User: The target is a bacterial CBS domain-containing protein: MELKDITKEAVTISEYATLAEAIDMMLTAHTNTLLVTDENGILVGEVSVSDLFDGIMPRNIDGDNALAFMESEAAFAEAVHAAHDTAVSDFMSCDFDSVHPNSSLMEVASIAIAHNRGRIPVVDHEDKPIGMISRQGLKHILGRFLHQK
The starting binder is a nanobody: QVQLVESGGGLVQAGDSLRLACAASGITDRIKIMGWFRQAPGKEREYIARIRTTGDSGYYADSVKGRYTISRDNAKNTAYLQMNSLKPEDTANYYCAASGGKPRFWDPEAYDYWGQGTQVTVSS

In silico complex, binder last:
Amino acid sequence: MELKDITKEAVTISEYATLAEAIDMMLTAHTNTLLVTDENGILVGEVSVSDLFDGIMPRNIDGDNALAFMESEAAFAEAVHAAHDTAVSDFMSCDFDSVHPNSSLMEVASIAIAHNRGRIPVVDHEDKPIGMISRQGLKHILGRFLHQK
Amino acid sequence: QVQLVESGGGLVQAGDSLRLACAASGITDRIKIMGWFRQAPGKEREYIARIRTTGDSGYYADSVKGRYTISRDNAKNTAYLQMNSLKPEDTANYYCAASGGKPRFWDPEAYDYWGQGTQVTVSS
Repeated sequence: MELKDITKEAVTISEYATLAEAIDMMLTAHTNTLLVTDENGILVGEVSVSDLFDGIMPRNIDGDNALAFMESEAAFAEAVHAAHDTAVSDFMSCDFDSVHPNSSLMEVASIAIAHNRGRIPVVDHEDKPIGMISRQGLKHILGRFLHQK
Repeated sequence: QVQLVESGGGLVQAGDSLRLACAASGITDRIKIMGWFRQAPGKEREYIARIRTTGDSGYYADSVKGRYTISRDNAKNTAYLQMNSLKPEDTANYYCAASGGKPRFWDPEAYDYWGQGTQVTVSS
């Protein structure tokens, strides 16, 4: 098993795209994670589903108060519509670690353990995204070492 | 394990420019964002600007957009805030902050490391 065997195609979005476009991209591509690129195609962030919800919340409300804020469908719909044109750069996470196609399976496992990563971008030597290792890929790493010699 | 030291504050007149610097030292390899906040007396800390340590894009609060420019010198682990067309309303203590890249960049709690602040006073 090599890293390419557990690397799936990256779904990317521009940091200048909107929250609405990010939602639609996840729905259309059937993915829970987008890799965010700058104007040069360099990986600069990620968007998870939780990041989408954070992008919808007013800036003065944290997760502890989210239930009180979202007491009705109408209030939630208003929040989504008010946030629809928010730039991806305003709610993305920059807290990621990436690997290269020639990275070892042990390097990937080390990142997953040491930094509690469930998804790991794969980038080329110019830091442009070429793939992603998902939780399924991480599971296959464990399976390989369980059954190895 | 990261220390941030601001410099470049002072007293200036309205319309003047000023350049703040924030030097980072220590174990900086996990820093993904450097940012600037300001706090006027009796007010809460206000987000001003941020810059990624990868890709070097700067982002700004609406209150300073067009007047301030954030930049970074990788060799010195230093972020700079160029402040132009200063107004008396810009008078505040300016703080540098650093983060591993968590979302909610406007929230001071998203930042793990803070400088001591540097005072900027703009007289009319």
How does it sit?

Model: The structures and binding outcomes here are computed predictions, not measurements. Numbering is sequential along each chain, with no antibody scheme.

In CDR1, R30 forms a salt bridge with target D97, and I33 rests on target C94. In CDR2, R50 hydrogen-bonds to the backbone of target S89, while R52 and Y59 engage target E15. In CDR3, G101 pairs backbone to backbone with target C94 and D95, and F105 and W106 lie against target R59.

User: What happens with R30→L, G100→F and F105→Y?

Model: Predicted affinity decreases. L30 gives up the salt bridge to target D97 and the packing on target H115. F100, like the glycine, only grazes the target. Y105 trades packing on target R59 for hydrogen bonds to target R59 and D90. The lost salt bridge may outweigh those bonds, but no replacement is isolated.

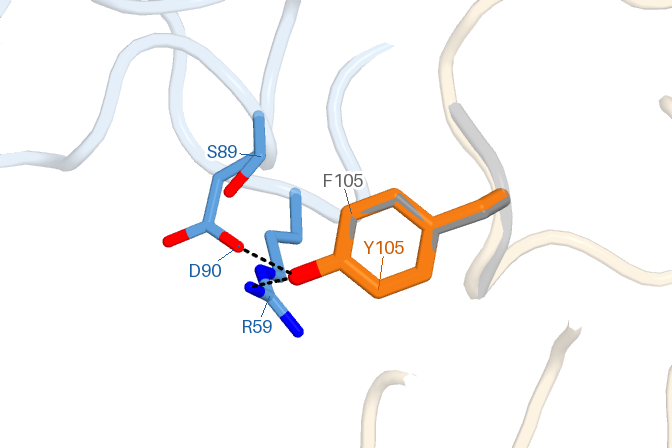
F105→Y beside target R59, S89 and D90, with the old side chain gray, the new one orange and target residues blue. Only one of the repeated predictions is pictured each time, with dashes for its possible hydrogen bonds; the text counts only contacts that most of the models share.

User: And I33→V, Y59→Q, K102→H and F105→L?

Model: Predicted affinity decreases sharply. The mutant has no reliable pose, so its contacts are unknown. It removes the Y59 ring from target E15 and S89 and the F105 ring from target R59 and D90, perhaps too much packing to lose together.

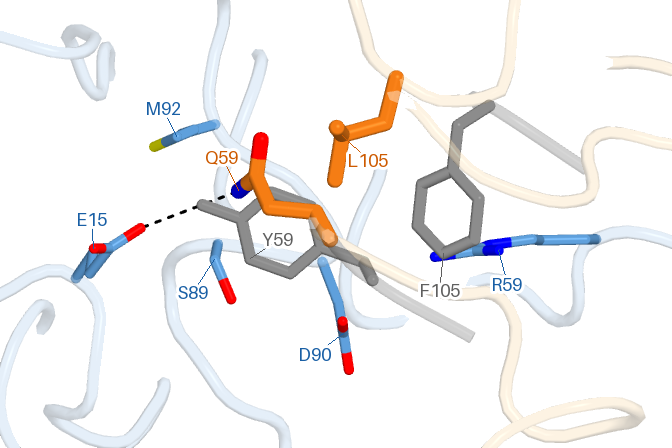
Y59→Q and F105→L with target E15, R59, S89, D90 and M92.

User: How about R30→N, K32→I, R104→Q and F105→N?

Model: There is a large decrease in predicted affinity, and no dependable placement. Originally, R30 pairs with target D97, K32 and R104 bond to the backbone of target F96 and I61, and F105 supplies aromatic packing. Disturbing any of these could contribute.

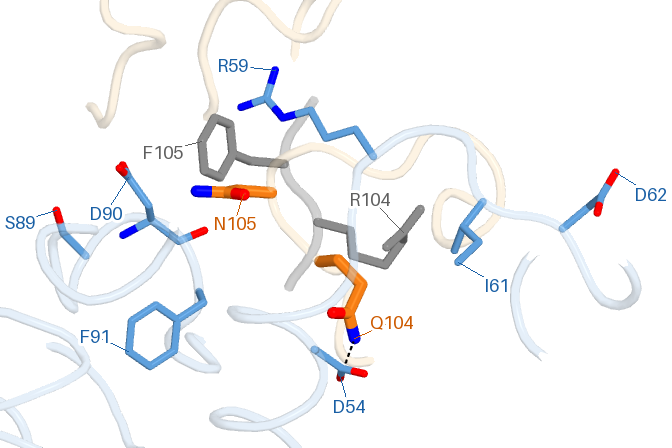
F105→N and R104→Q near target R59, I61 and D90.

User: What does R50→K do alone?

Model: Predicted affinity decreases steeply, leaving the pose uncertain. R50 hydrogen-bonds to the backbone of target S89. Lysine keeps the charge, so arginine's longer reach and its flat, hydrogen-bonding guanidinium group probably matter.

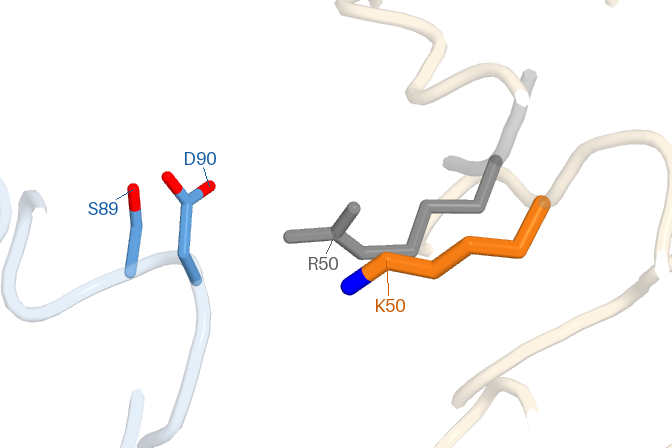
R50→K beside target S89 and D90.

User: And G100→S?

Model: Predicted affinity is essentially unchanged. Glycine brushes target C94 and D95, and serine adds a hydrogen bond to that aspartate, which may merely replace bonds to water. The starting design remains the current lead.

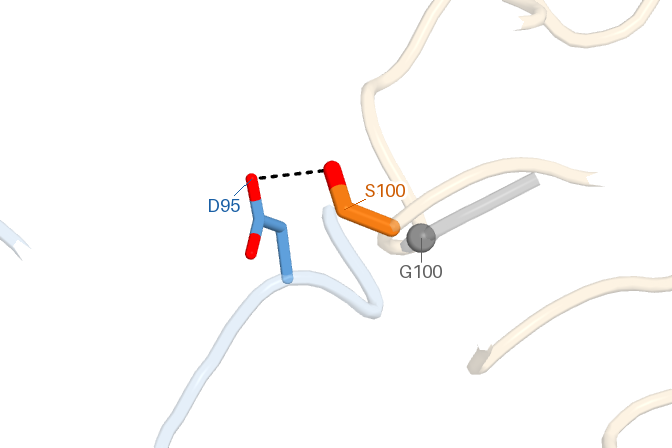
G100→S next to target D95.

User: What about R30→N, P103→D, F105→L and W106→H?

Model: This mutant's predicted affinity decreases. The pose shifts, with L105 moving onto target C94 and H106 lacking tryptophan's bond to the backbone of target R59. Binder K32 takes over the bridge to target D97 but approaches the like-charged target R117, and binder R52 loses its bridge to target E15. The cost may be spread across this rearrangement.

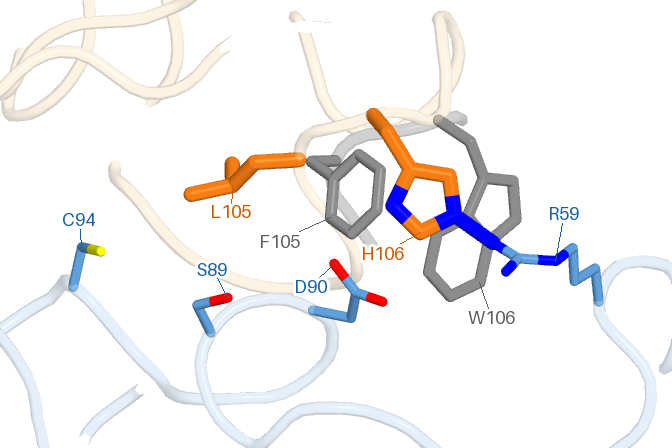
W106→H and F105→L with target R59, S89, D90 and C94.

User: What comes of T54→I, P103→G and E109→S?

Model: Predicted affinity increases, and this mutant becomes the current lead. Where threonine skims target L43 and V44, the hydrophobic I54 packs against target F96. G103 gives up proline's packing on target S93, and position 109 has no lasting contact either way.

Elsewhere, binder R50 gains a salt bridge to target D90 and binder R104 bonds to the backbone of target M57, although bonds to the backbone of target D95 and F96 disappear. Glycine's flexibility may let CDR3 settle differently, but this mutant alone cannot assign credit.

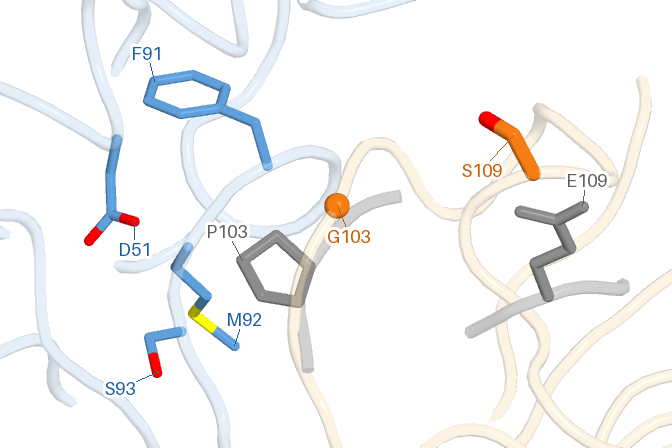
P103→G and E109→S with target D51, F91, M92 and S93.

User: How do R30→H, R52→E, I54→N and G101→N fare on that lead?

Model: Predicted affinity decreases greatly, and no trustworthy pose emerges. E52 puts a negative charge where arginine pairs with target E15, making repulsion plausible. N54 also replaces a hydrophobic partner of target F96, and N101 adds bulk where the backbone meets target C94.

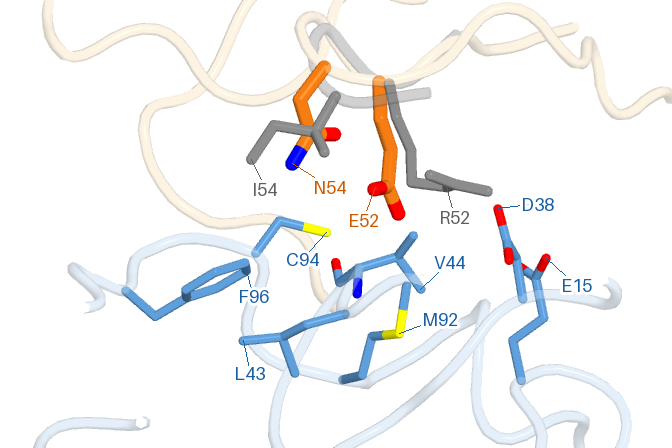
R52→E and I54→N, overlaid on the current lead's pose, near target E15, V44 and F96.

User: What about W106→R?

Model: It increases predicted affinity and is carried into the current lead. Tryptophan lies against target R59 and D90. Arginine keeps the packing on that aspartate and adds a salt bridge to it. This acidic spot seems to reward a complementary charge more than a large ring.

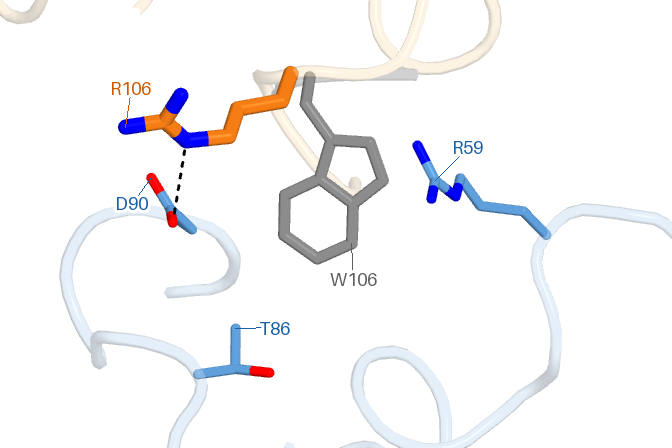
W106→R beside target R59, T86 and D90.

User: And R50→S, Y59→H, G100→D and K102→H?

Model: A large decrease in predicted affinity follows. S50 loses arginine's hold on target S89 and D90, H59 only grazes target E15 and S89, and D100 brings a like charge near target D95. H102 hydrogen-bonds to that aspartate, but binder F105 loses its backbone bond to target D90. Given the lysine result, losing R50 is a likely contributor.

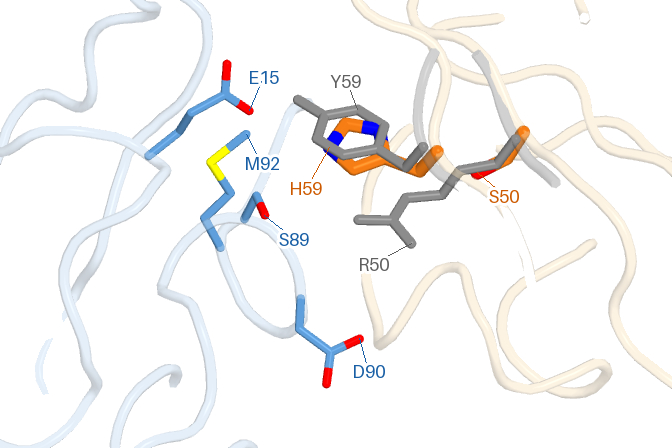
Y59→H and R50→S with target E15, S89, D90 and M92.

User: What does R52→N do by itself?

Model: Predicted affinity decreases sharply. The short, neutral asparagine loses the salt bridge to target E15 and scarcely reaches target V44. The pose shifts, binder R50 loses its bridge to target D90, and binder I54 and F105 lose packing. R52 appears to hold the wider interface in register.

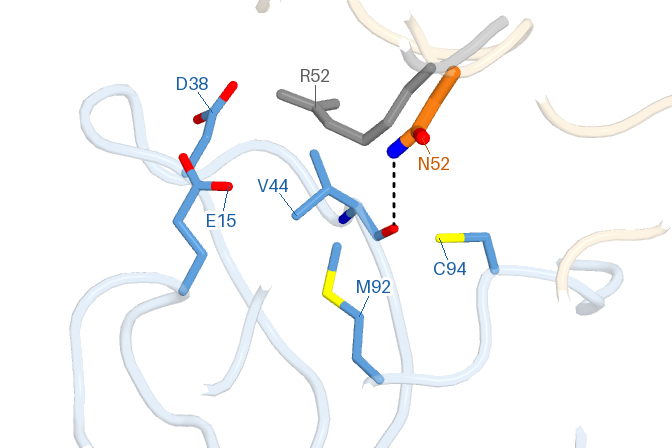
R52→N among target E15, D38, V44, M92 and C94.

User: And G103→R?

Model: Predicted affinity decreases by a wide margin, with no reliable pose. Glycine sits lightly against target D90, F91 and M92, so a long side chain may not fit, or the loop may need glycine's backbone freedom.

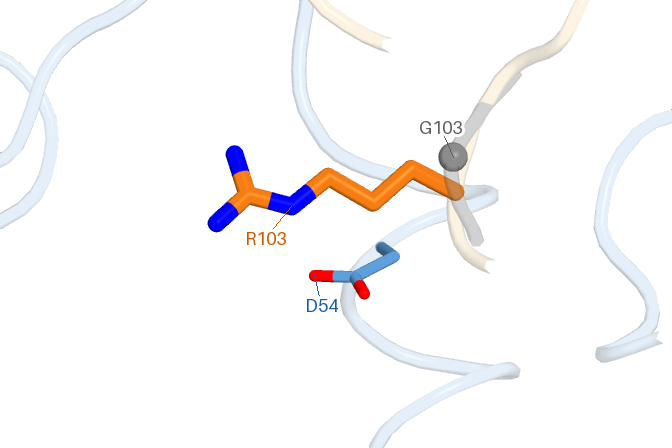
G103→R near target D54.

User: What about G103→W?

Model: Again, predicted affinity decreases greatly. No dependable pose shows why, but an aromatic group faring like a charged one suggests a problem of size or loop shape.

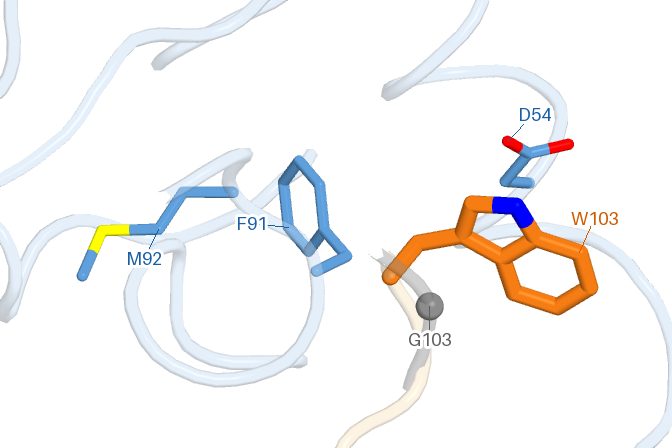
G103→W with target D54, F91 and M92.

User: And G103→P, restoring the starting residue?

Model: Predicted affinity decreases steeply. Proline packs against target F91 and S93, and some starting contacts return, including binder R30's bridge to target D97. However, binder R104 and F105 lose their bonds to the backbone of target M57 and D90, and binder K102 stops packing on target D95. This reversal isolates glycine's value in the current lead, probably for a loop shape that proline, arginine and tryptophan all hinder.

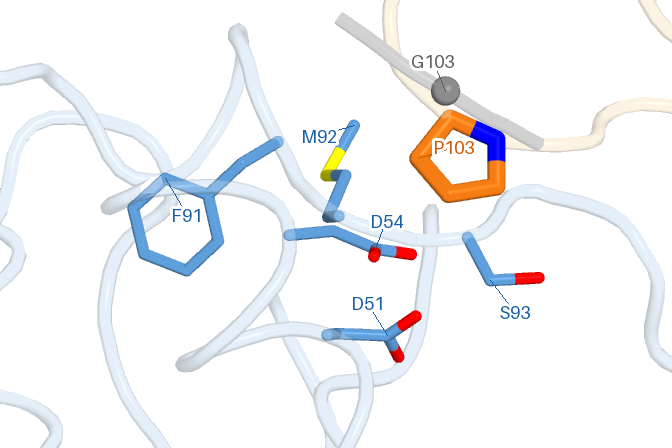
G103→P among target D51, D54, F91, M92 and S93.

User: What happens with I33→V, D56→S, Y59→N and F105→Y?

Model: Predicted affinity increases, making this the current lead. Y105 keeps phenylalanine's contacts with target D90 and C94, adds packing on target F91 and hydrogen-bonds to the backbone of target M92. V33 still rests on target C94, and position 56 remains without a stable contact. N59 gives up the bond to target E15, binder I54 loosens from target F96, and binder R52 gains packing on target M92.

Tyrosine's hydroxyl is a plausible contributor, but it is not isolated. F105→Y and I33→V also appear in earlier mutants with decreased predicted affinity, so the accompanying residues seem to matter.

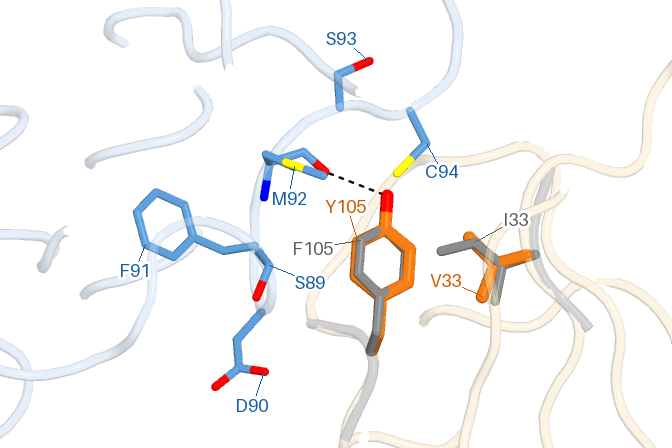
F105→Y and I33→V with target D90, F91, M92 and C94.

User: How about V33→S, R52→F, I54→R and R104→S?

Model: The decrease in predicted affinity is large, and the pose is unresolved. F52 cannot form a salt bridge with target E15, a likely cost given R52→N. The serines also replace side chains that pack against target C94 and G55.

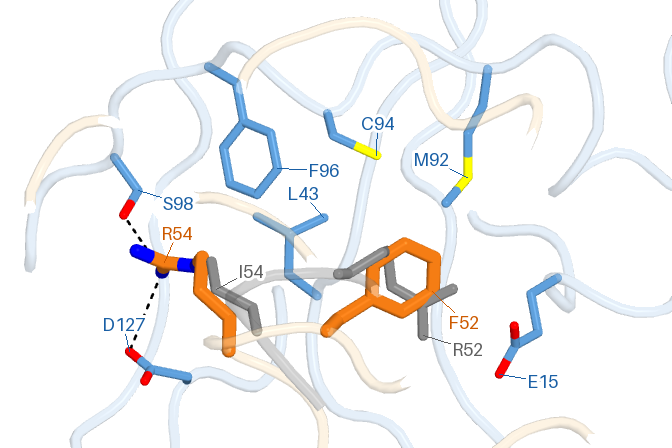
R52→F and I54→R near target E15, L43, M92, C94 and F96.

User: And binder G55→D, S57→A, G101→R and R106→Y?

Model: Predicted affinity decreases heavily, with no credible placement. Y106 cannot keep the salt bridge to target D90, and R101 may crowd the backbone pairing with target C94. Binder positions 55 and 57 have only glancing contacts in the current lead, and their share is unknown.

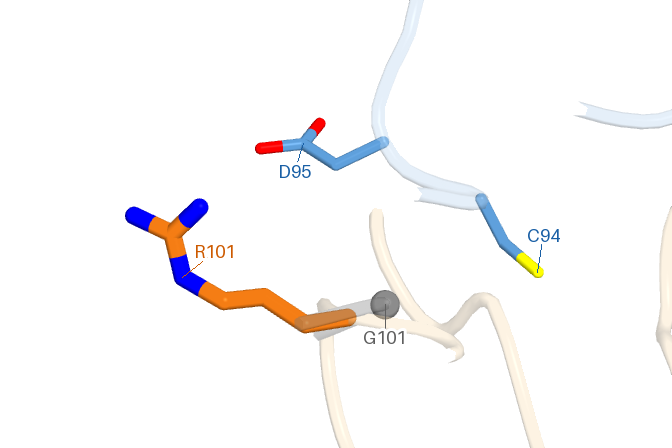
G101→R, overlaid on the current lead's pose, beside target C94 and D95.

User: Which design is best overall?

Model: The one carrying I33→V, T54→I, D56→S, Y59→N, P103→G, F105→Y, W106→R and E109→S. Its predicted affinity is far above the starting design's, and its interface is modelled with confidence.

Its sequence is: QVQLVESGGGLVQAGDSLRLACAASGITDRIKVMGWFRQAPGKEREYIARIRTIGSSGNYADSVKGRYTISRDNAKNTAYLQMNSLKPEDTANYYCAASGGKGRYRDPSAYDYWGQGTQVTVSS

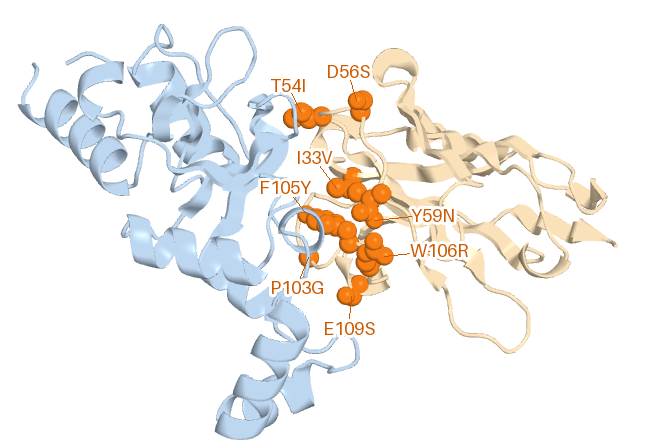
The whole final complex, with the target pale blue, the binder pale orange and side chains that differ from the start as orange spheres.

User: What does this target want from a binder?

Model: The predictions favor arginines facing its acidic residues: R52 at target E15, and R50 and R106 at target D90. Single replacements support each of them, and even lysine falls short at 50. Glycine is clearly favored at binder 103, apparently so that CDR3 can lie along the target stretch from D90 to D95.

With less direct evidence, they favor tyrosine at binder 105 against target F91 and M92, a hydrophobic side chain at 33 on target C94, and glycine at 101 for backbone pairing. The long side chains of K102 and R104 add contacts around target S93 and M57, respectively. Binder position 59 can do without its ring, at least in the final combination.

The predictions argue against shortening or neutralizing binder R50 and R52, and against bulk or rigidity at 103. Acidic residues facing target E15 or D95 are probably also best avoided.